The binder studied here covers a patch of β-strands, loops and helices on the antirestriction protein ArdA from an unclassified Butyrivibrio; the target sequence may represent a single domain. Aspartates and glutamates dot this surface, mixed with aromatic and aliphatic side chains.

Target sequence: MRKHKIKAIINPLEGIILDDKKILLGMSKSEVISLLGNADIWENCYYYFDSDLAIDFDESDKVQFIDFLGGKNGCIEPYIYGMAAFDSNADDLVEVLKSHNNDRIDYDESGYAYNINEISIGISRESTPEGVQRDIEEMKADGEYDQDYVDSELELARHWATIGMGSPNYYG

The starting binder is a nanobody of 116 residues: QVQLVESGGGLVRTGGSLRLSCAASGSSVRLSYVKWYRQAPGLQREWIATIGAGGRTRYASSVEGRFTGSRENEETVYLYLNNLEPEDTAVYYCEVFLRGGPRRYWGQGTQVTVSS

Modelled complex:
């Protein structure tokens, strides 16, 4: 189990700082490679750090979206507005993001994903408290209740699993 | 427009195996996390597996040890169903979140039928 995480800073609408390296929206593929080295590539997306970091490019091959995919147990802890995006309680992160978006969430996918359009931030999680409650009911109906599973899923529901940052107006 | 297609279902005998596929179609779509559900006639839809954005998997206890999820690539995930029993008979659905977008998508389902 990893105990050391790489720290990253998300500066909305601008870029990220990963350790001492600044990766900006609008950078070319060659600039990204010079900073991070060779990527694992799928179509027009560069992956780094066991796919815990993904960098998407627009049709002009410029950085358009930077996505942290590893969650609480991944290689990287991104910080936004001074808050740990994955280690912090899920509701606390939402309140900080809302405060930079006129106290609004622009899109809510039943608690699983949110868009914060003014700062071009998207977050998602793999479980919600309500979703775990439904899983508990289904497990009881099947007679296969598993407390360790429930505890693990509730913990996952308390933390965001992905956070991504896009160029201005990425979400609309 | 993004569309999801589940496939790989069919008729199989008790103890048999199947590989289900959940594939996104559309321009430049990439899957984030994928959840598998199933629904038998007259029952509620049941969550059975999640393949997370980073590839980590987790399972409902009813299928753990028998079902295995994996990410084939950015557009396709698989669910391997092993040691199938008649009570596994159901329509199997995937629900996906796409990278870069907040919306979740559902497929139309694939039928798995396990005979004695």
């Amino acid at each position: 189990m990893r105990k050391h995480k790489i720290k990253a800073i998300i500066n909305p609408l601008e870029g990220i700082i990963l350790d001492d390296k600044k990766i900006l929206l609008g950078m070319s593929k060659s600039e990204v490679i010079s900073l991070l080295g060779n990527a694992d590539i799928w179509e027009n997306c560069y992956y780094y750090f066991d796919s815990d970091l993904a960098i998407d490019f627009d049709e002009s091959d410029k950085v358009q979206f930077i996505d942290f995919l590893g969650g609480k147990n991944g290689c990287i802890e991104p910080y936004i507005y001074g808050m740990a995006a994955f280690d912090s309680n899920a509701d606390d992160l939402v309140e900080v993001l809302k405060s930079h978006n006129n106290d609004r969430i622009d899109y809510d996918e039943s608690g699983y994903a949110y868009n914060i359009n003014e700062i071009s931030i998207g977050i998602s999680r793999e479980s919600t408290p309500e979703g775990v409650q439904r899983d508990i009911e289904e497990m009881k109906a099947d007679g296969e209740y598993d407390q360790d599973y429930v505890d693990s899923e509730l913990e996952l529901a308390r933390h965001w699993a992905t956070i991504g940052m896009g160029s201005p107006n990425y979400y609309g | 427009q993004v569309q999801l297609v589940e496939s790989g279902g069919g008729l199989v005998r008790t103890g048999g195996s199947l590989r289900l596929s959940c594939a996104a179609s559309g321009s430049s779509v990439r899957l984030s996390y994928v959840k598998w559900y199933r629904q038998a006639p007259g029952l509620q839809r049941e969550w059975i597996a999640t393949i997370g954005a980073g590839g980590r998997t987790r399972y409902a206890s009813s299928v753990e040890g028998r079902f295995t999820g994996s990410r084939e690539n950015e557009e396709t995930v698989y669910l391997y169903l092993n040691n199938l029993e008649p009570e596994d008979t159901a329509v199997y659905y995937c629900e996906v979140f796409l990278r870069g977008g907040p919306r979740r998508y559902w497929g139309q389902g694939t039928q798995v039928t396990v005979s004695s």

Residues are numbered sequentially along each chain, not by an antibody scheme, and CDR1, CDR2 and CDR3 are the nanobody's variable loops. All structures and binding outcomes here are computed by a model rather than measured. Each candidate is built on and compared with the current lead, initially the starting nanobody.

## Candidate 1

Binder Tyr33 in CDR1 rests against target Arg125 and Glu126, while Gly101 in CDR3 has no stable partner. What do Tyr33Asp and Gly101Met do together?

Prediction: A large loss, with no reliable binding arrangement. Aspartate removes a ring and brings negative charge near target Glu126, while methionine may restrict the loop. Either could be responsible.

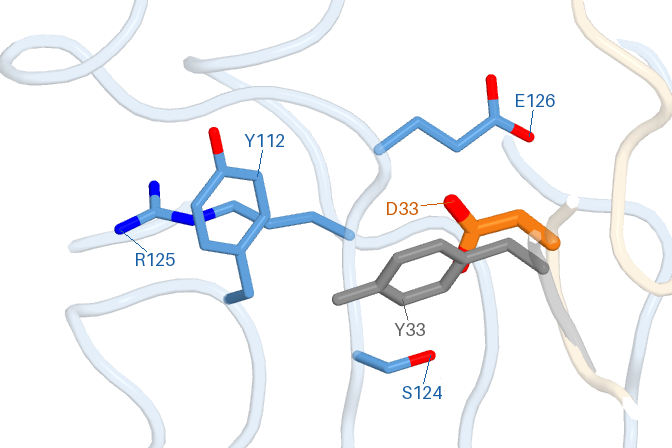
Tyr33Asp beside target Arg125 and Glu126, with the old side chain gray, the new one orange and target residues blue. Throughout, dashed lines are the polar contacts of just the one model drawn; only those that persist from model to model count as bonds in the text.

## Candidate 2

Binder Arg99 in CDR3 forms salt bridges with target Asp56 and Asp67, hydrogen-bonds to Tyr47 and touches Leu69. How does Arg99His fare?

Prediction: It is computed to be strongly unfavorable, and the model cannot place the binder with confidence. Shorter and mostly uncharged, histidine probably cannot span the aspartates as arginine does.

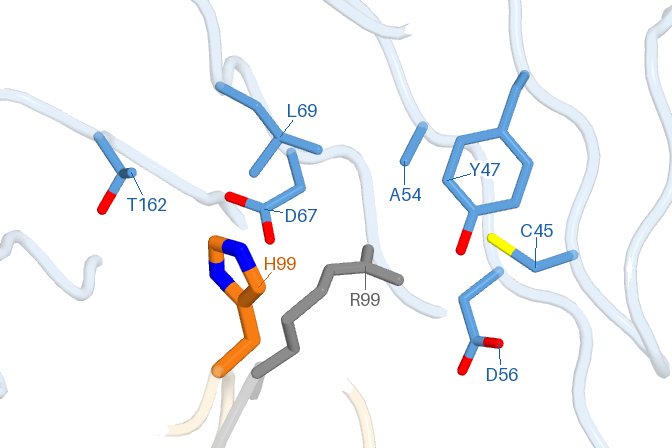
Arg99His with target Tyr47, Asp56, Asp67 and Leu69.

## Candidate 3

Binder Ser32 in CDR1 only grazes target Thr162. What follows from Ser32Glu?

Prediction: A large loss, leaving the binder's placement uncertain. Glutamate may be too bulky here, and its charge could clash with target Asp67 nearby.

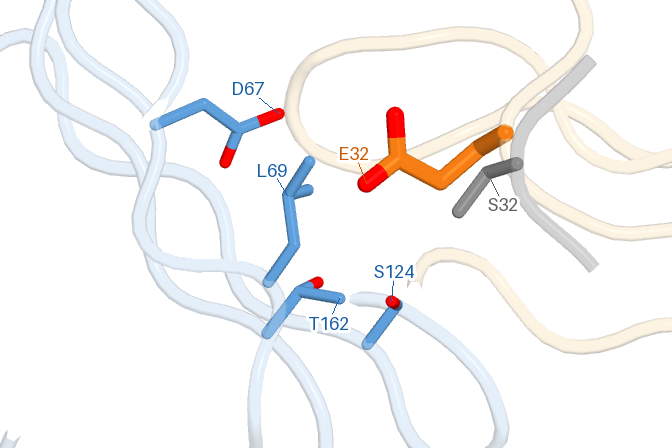
Ser32Glu with target Asp67, Ser124 and Thr162.

## Candidate 4

Binder Ser28, also in CDR1, brushes target Glu43. What is the effect of Ser28Glu?

Prediction: The substitution is predicted to be neutral and is not kept. The glutamate makes no lasting contact, suggesting that it can turn toward solvent.

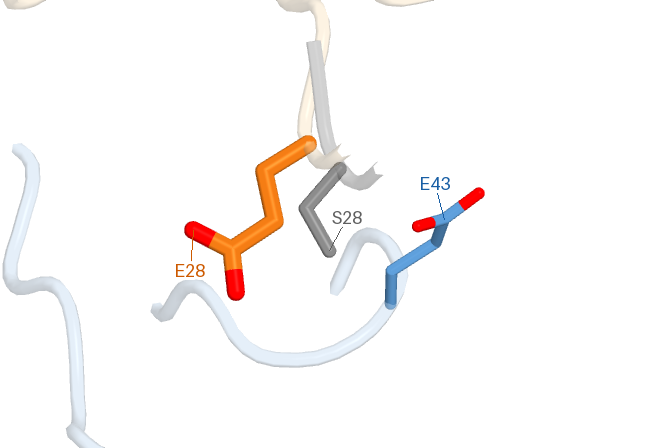
Ser28Glu and target Glu43.

## Candidate 5

Binder Arg56 in CDR2 lies against target Asn73 and hydrogen-bonds to its backbone. Binder Arg104 in CDR3 touches target Tyr112 and holds Glu109 by a salt bridge and a backbone hydrogen bond. What happens with Arg56Thr and Arg104Gln?

Prediction: The pair is predicted to be highly deleterious, and no dependable complex emerges. Removing two positive charges may weaken attraction to this acidic surface, though the individual effects are unresolved.

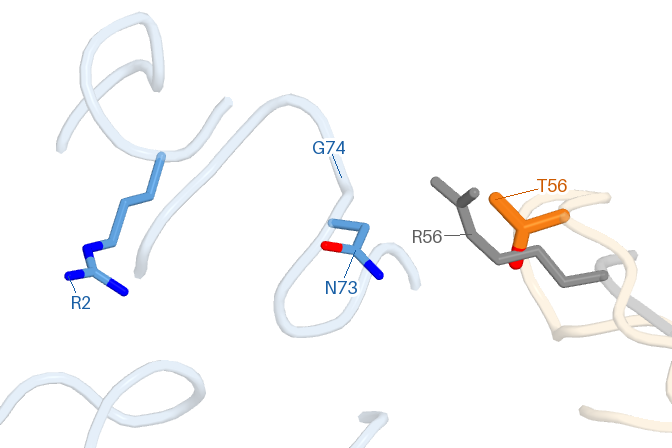
Arg56Thr near target Asn73 and Gly74.

## Candidate 6

Binder Thr50 in CDR2 makes faint contact with target Glu126, and Arg99 bridges target Asp56 and Asp67. How do Thr50Ile and Arg99Lys compare with the current lead?

Prediction: They bring a large loss, with no convincing docking. Lysine keeps the charge but lacks arginine's broad hydrogen-bonding head, while isoleucine puts a nonpolar group near a carboxylate. Neither can be singled out.

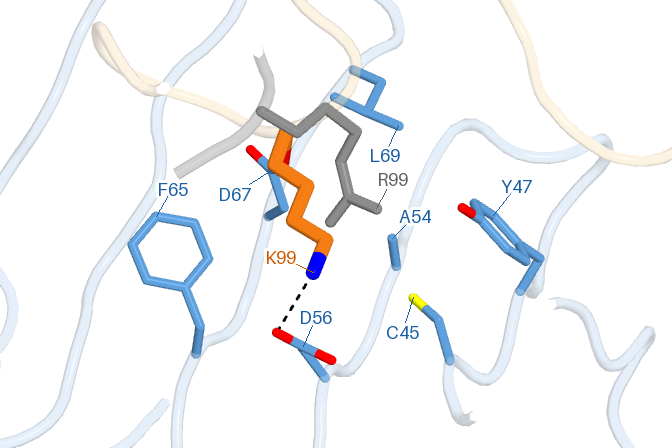
Arg99Lys with target Tyr47, Asp56 and Asp67.

## Candidate 7

Binder Ala53 in CDR2 sits against target Leu69. What does the larger side chain of Ala53Ile do?

Prediction: It is computed to be unfavorable. Isoleucine still meets Leu69 but finds no new partner, so its branched bulk may simply crowd the spot.

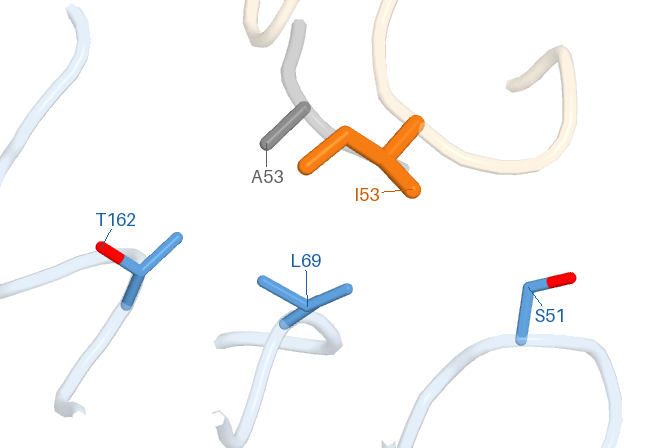
Ala53Ile with target Ser51, Leu69 and Thr162.

## Candidate 8

Binder Thr50 lies just within reach of target Glu126. What does Thr50His do alone?

Prediction: A large loss, and the binder's position becomes unreliable. So light a contact does not explain this; perhaps a side chain larger than threonine disturbs its neighbors.

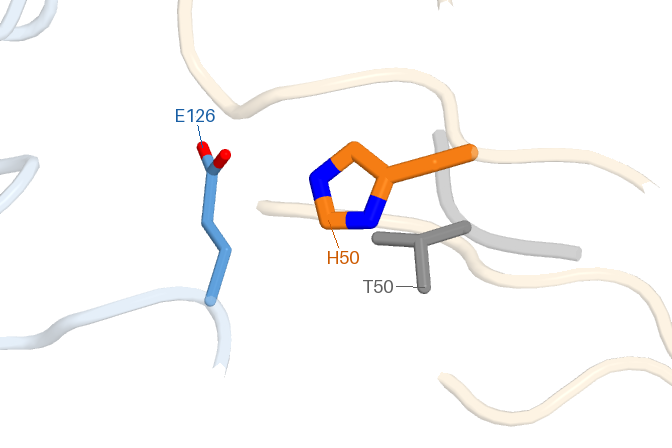
Thr50His beside target Glu126.

## Candidate 9

Binder Arg58 in CDR2 forms salt bridges with target Glu126 and Glu153 and leans on Leu156. What comes of Arg58Tyr?

Prediction: It is predicted to be severely deleterious, with no trustworthy binding mode. Tyrosine could cover a leucine but cannot balance the glutamates, so charge pairing probably matters here.

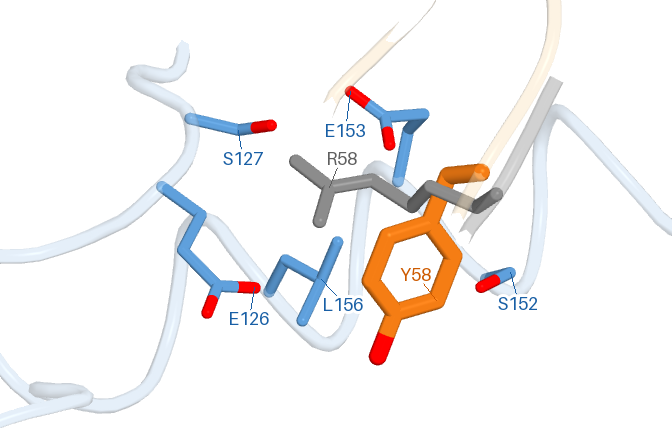
Arg58Tyr with target Glu126, Glu153 and Leu156.

## Candidate 10

Binder Ser32 skims target Thr162, while Arg104 engages target Glu109 and Tyr112. What is the result of Ser32His with Arg104Tyr?

Prediction: A loss. His32 settles against Thr162, and Tyr104 touches Glu109 without the salt bridge, backbone bond or Tyr112 contact. Binder Lys35 gains a salt bridge to target Glu153, while binder Pro102 leaves target Tyr107. Either new ring could be an awkward fit.

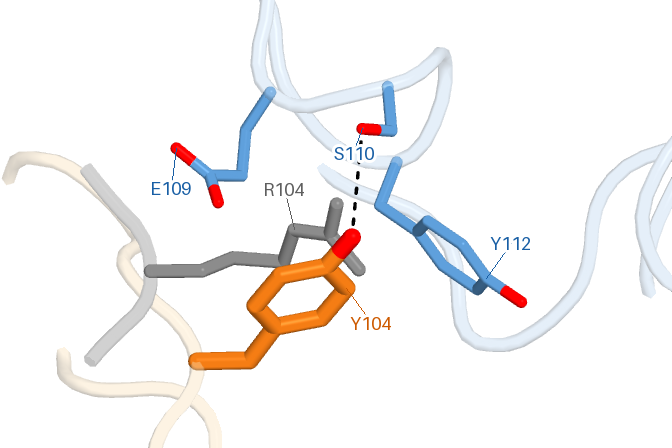
Arg104Tyr with target Glu109, Ser110 and Tyr112.

## Candidate 11

Binder Tyr33 lies against target Arg125 and Glu126. What if Tyr33Phe removes only its hydroxyl?

Prediction: A gain, and this candidate becomes the current lead. The ring keeps both partners, and binder Pro102 picks up target Ala113. The hydroxyl had no evident hydrogen bond, so removing it may spare the cost of burying a polar group.

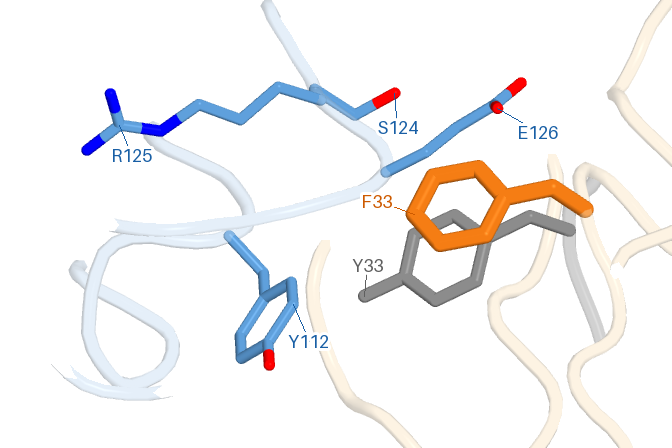
Tyr33Phe with target Tyr112, Arg125 and Glu126.

## Candidate 12

In the current lead, binder Ser32 lightly touches target Ser124 and Thr162. How does Ser32Tyr perform?

Prediction: It is computed to be unfavorable, even though tyrosine hydrogen-bonds to target Asp67 and contacts Leu69, Ser124 and Thr162. Added contacts need not help: the ring may crowd the site where binder Arg99 meets Asp67.

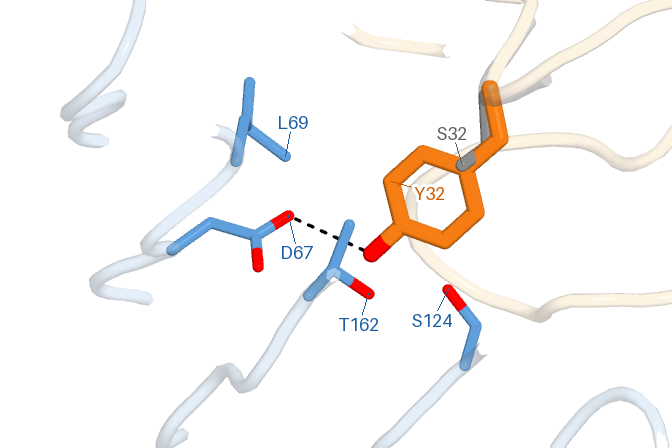
Ser32Tyr with target Asp67, Leu69, Ser124 and Thr162.

## Candidate 13

Binder Pro102 in CDR3 nestles against target Tyr107, Ala113 and Asn115. What does Pro102Leu change?

Prediction: It is predicted to be neutral and is not carried forward. Leucine keeps Ala113 and trades the others for Gly122 and Ser124, while binder Thr50 moves against target Glu126. The exchange appears roughly even.

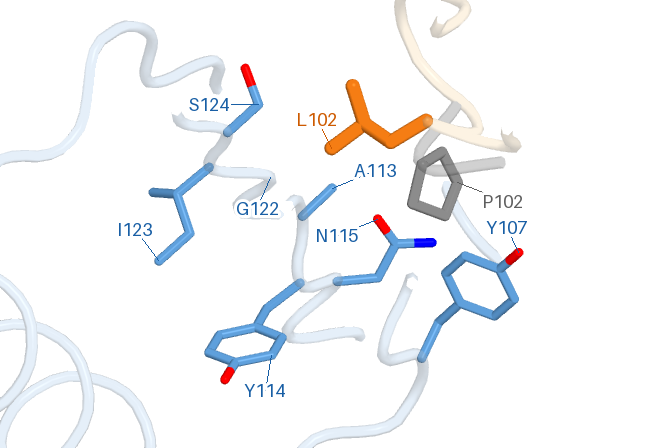
Pro102Leu with target Tyr107, Ala113, Asn115, Gly122 and Ser124.

## Candidate 14

Binder Gly54 in CDR2 makes only glancing contact with target Asp50, Ser51 and Leu69. What is expected of Gly54Ser?

Prediction: It is computed to be favorable and joins Phe33 in the current lead. Serine fits against target Ser51, Asp52 and Leu69 and hydrogen-bonds to Asp52. A small polar side chain seems to fill a gap beside this acidic loop.

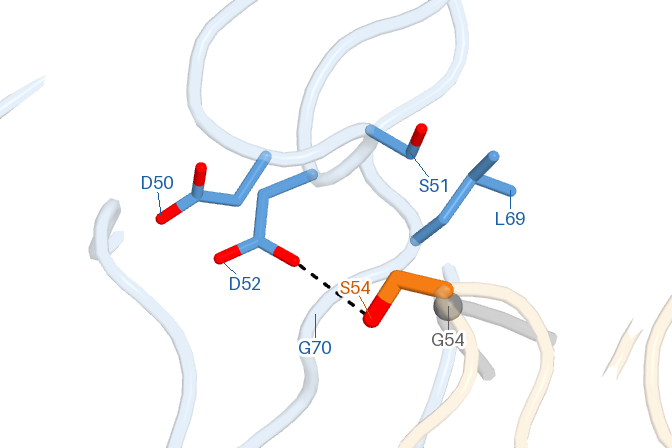
Gly54Ser with target Ser51, Asp52 and Leu69.

## Candidate 15

Binder Pro102 now touches target Tyr107 and Asn115. Binder Arg104 retains its links to target Glu109 and Tyr112 and also hydrogen-bonds to Ser110. What do Pro102Leu and Arg104Ala do together?

Prediction: The pair is predicted to be beneficial, and both enter the current lead. Leu102 moves onto target Tyr171, and Ala104 keeps the backbone bond to Glu109 without the salt bridge. The backbones of binder Gly100 and Gly101 gain hydrogen bonds to target Tyr171 and Asn115, respectively. Binder Arg30 switches its salt bridge from target Asp56 to Glu43, and binder Arg99 loses its bond to target Tyr47.

CDR3 appears to settle differently. Pro102Leu alone was neutral on an earlier lead, hinting that alanine or the combination matters, but Arg104Ala is not tested separately.

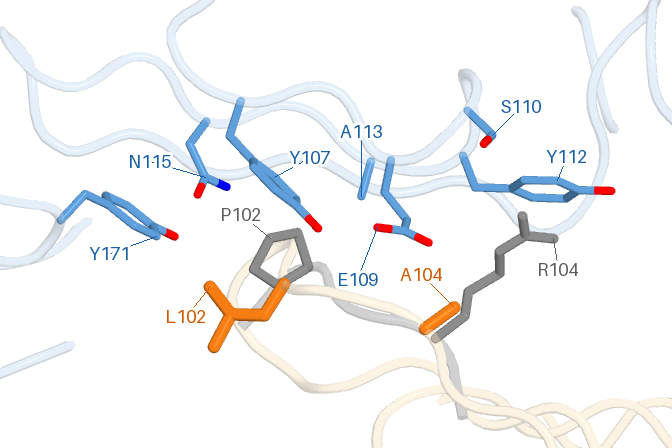
Pro102Leu and Arg104Ala with target Tyr107, Glu109, Asn115 and Tyr171.

## Candidate 16

Binder Ser32 still grazes target Ser124 and Thr162, and Phe33 rests on target Arg125 and Glu126. What follows from Ser32Asn with Phe33Met?

Prediction: A loss, so neither is kept. Asn32 hydrogen-bonds to Ser124, while Met33 touches target Tyr112 and Glu126 but leaves Arg125. Binder Arg30 and Arg99 regain their earlier partners, and binder Gly101 loses its bond to target Asn115. Either the missing ring or extra bulk at position 32 could be the cause.

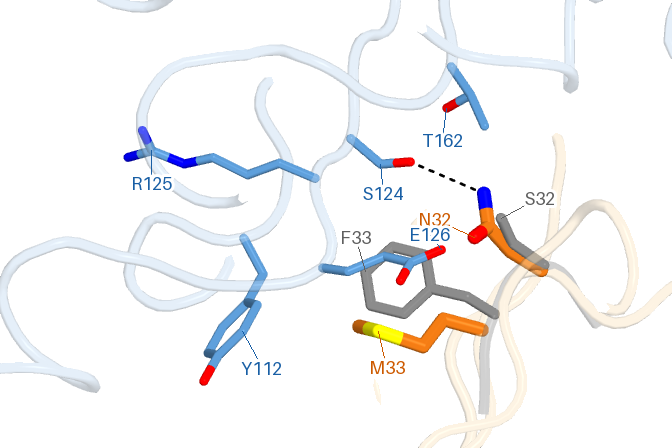
Phe33Met and Ser32Asn with target Tyr112, Ser124, Arg125, Glu126 and Thr162.

## The final design

The best design overall is candidate 15, carrying Tyr33Phe, Gly54Ser, Pro102Leu and Arg104Ala. It shows a large predicted gain over the start, with a confidently modelled interface.

Final sequence: QVQLVESGGGLVRTGGSLRLSCAASGSSVRLSFVKWYRQAPGLQREWIATIGASGRTRYASSVEGRFTGSRENEETVYLYLNNLEPEDTAVYYCEVFLRGGLRAYWGQGTQVTVSS

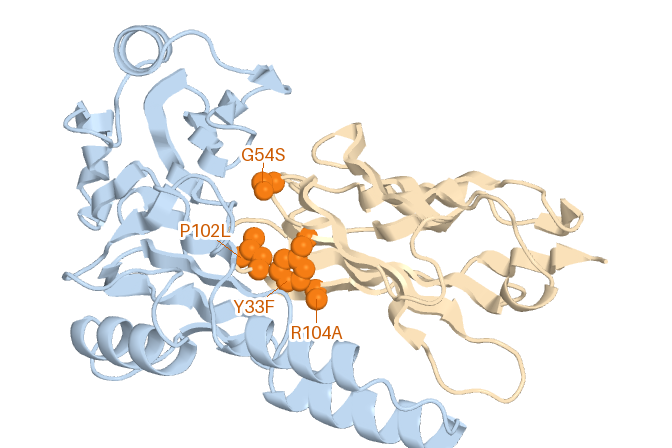
The final complex, with the target pale blue, the binder pale orange and the side chains that differ from the start as orange spheres.

## What this target wants

The predictions favor arginines that reach paired acids: binder Arg58 at target Glu126 and Glu153, and binder Arg99 at target Asp56 and Asp67. Charge is not essential everywhere, since alanine can serve at binder position 104, at least alongside Leu102, with its backbone bonded to target Glu109.

They also favor phenylalanine at binder position 33, against target Arg125 and Glu126, and serine at 54, bonded to target Asp52. Framework contacts complete the modelled interface, including binder Trp47 on target Tyr149 and binder Glu74 on target Trp42 and Tyr47, though no substitution tests these.

The predictions discourage replacing Arg58 or Arg99, and enlarging binder Ser32, Thr50 or Ala53. Every candidate altering those small residues fares worse, even when it adds contacts. Glutamate is tolerated at the binder's peripheral position 28 but looks best avoided at 32, near target Asp67.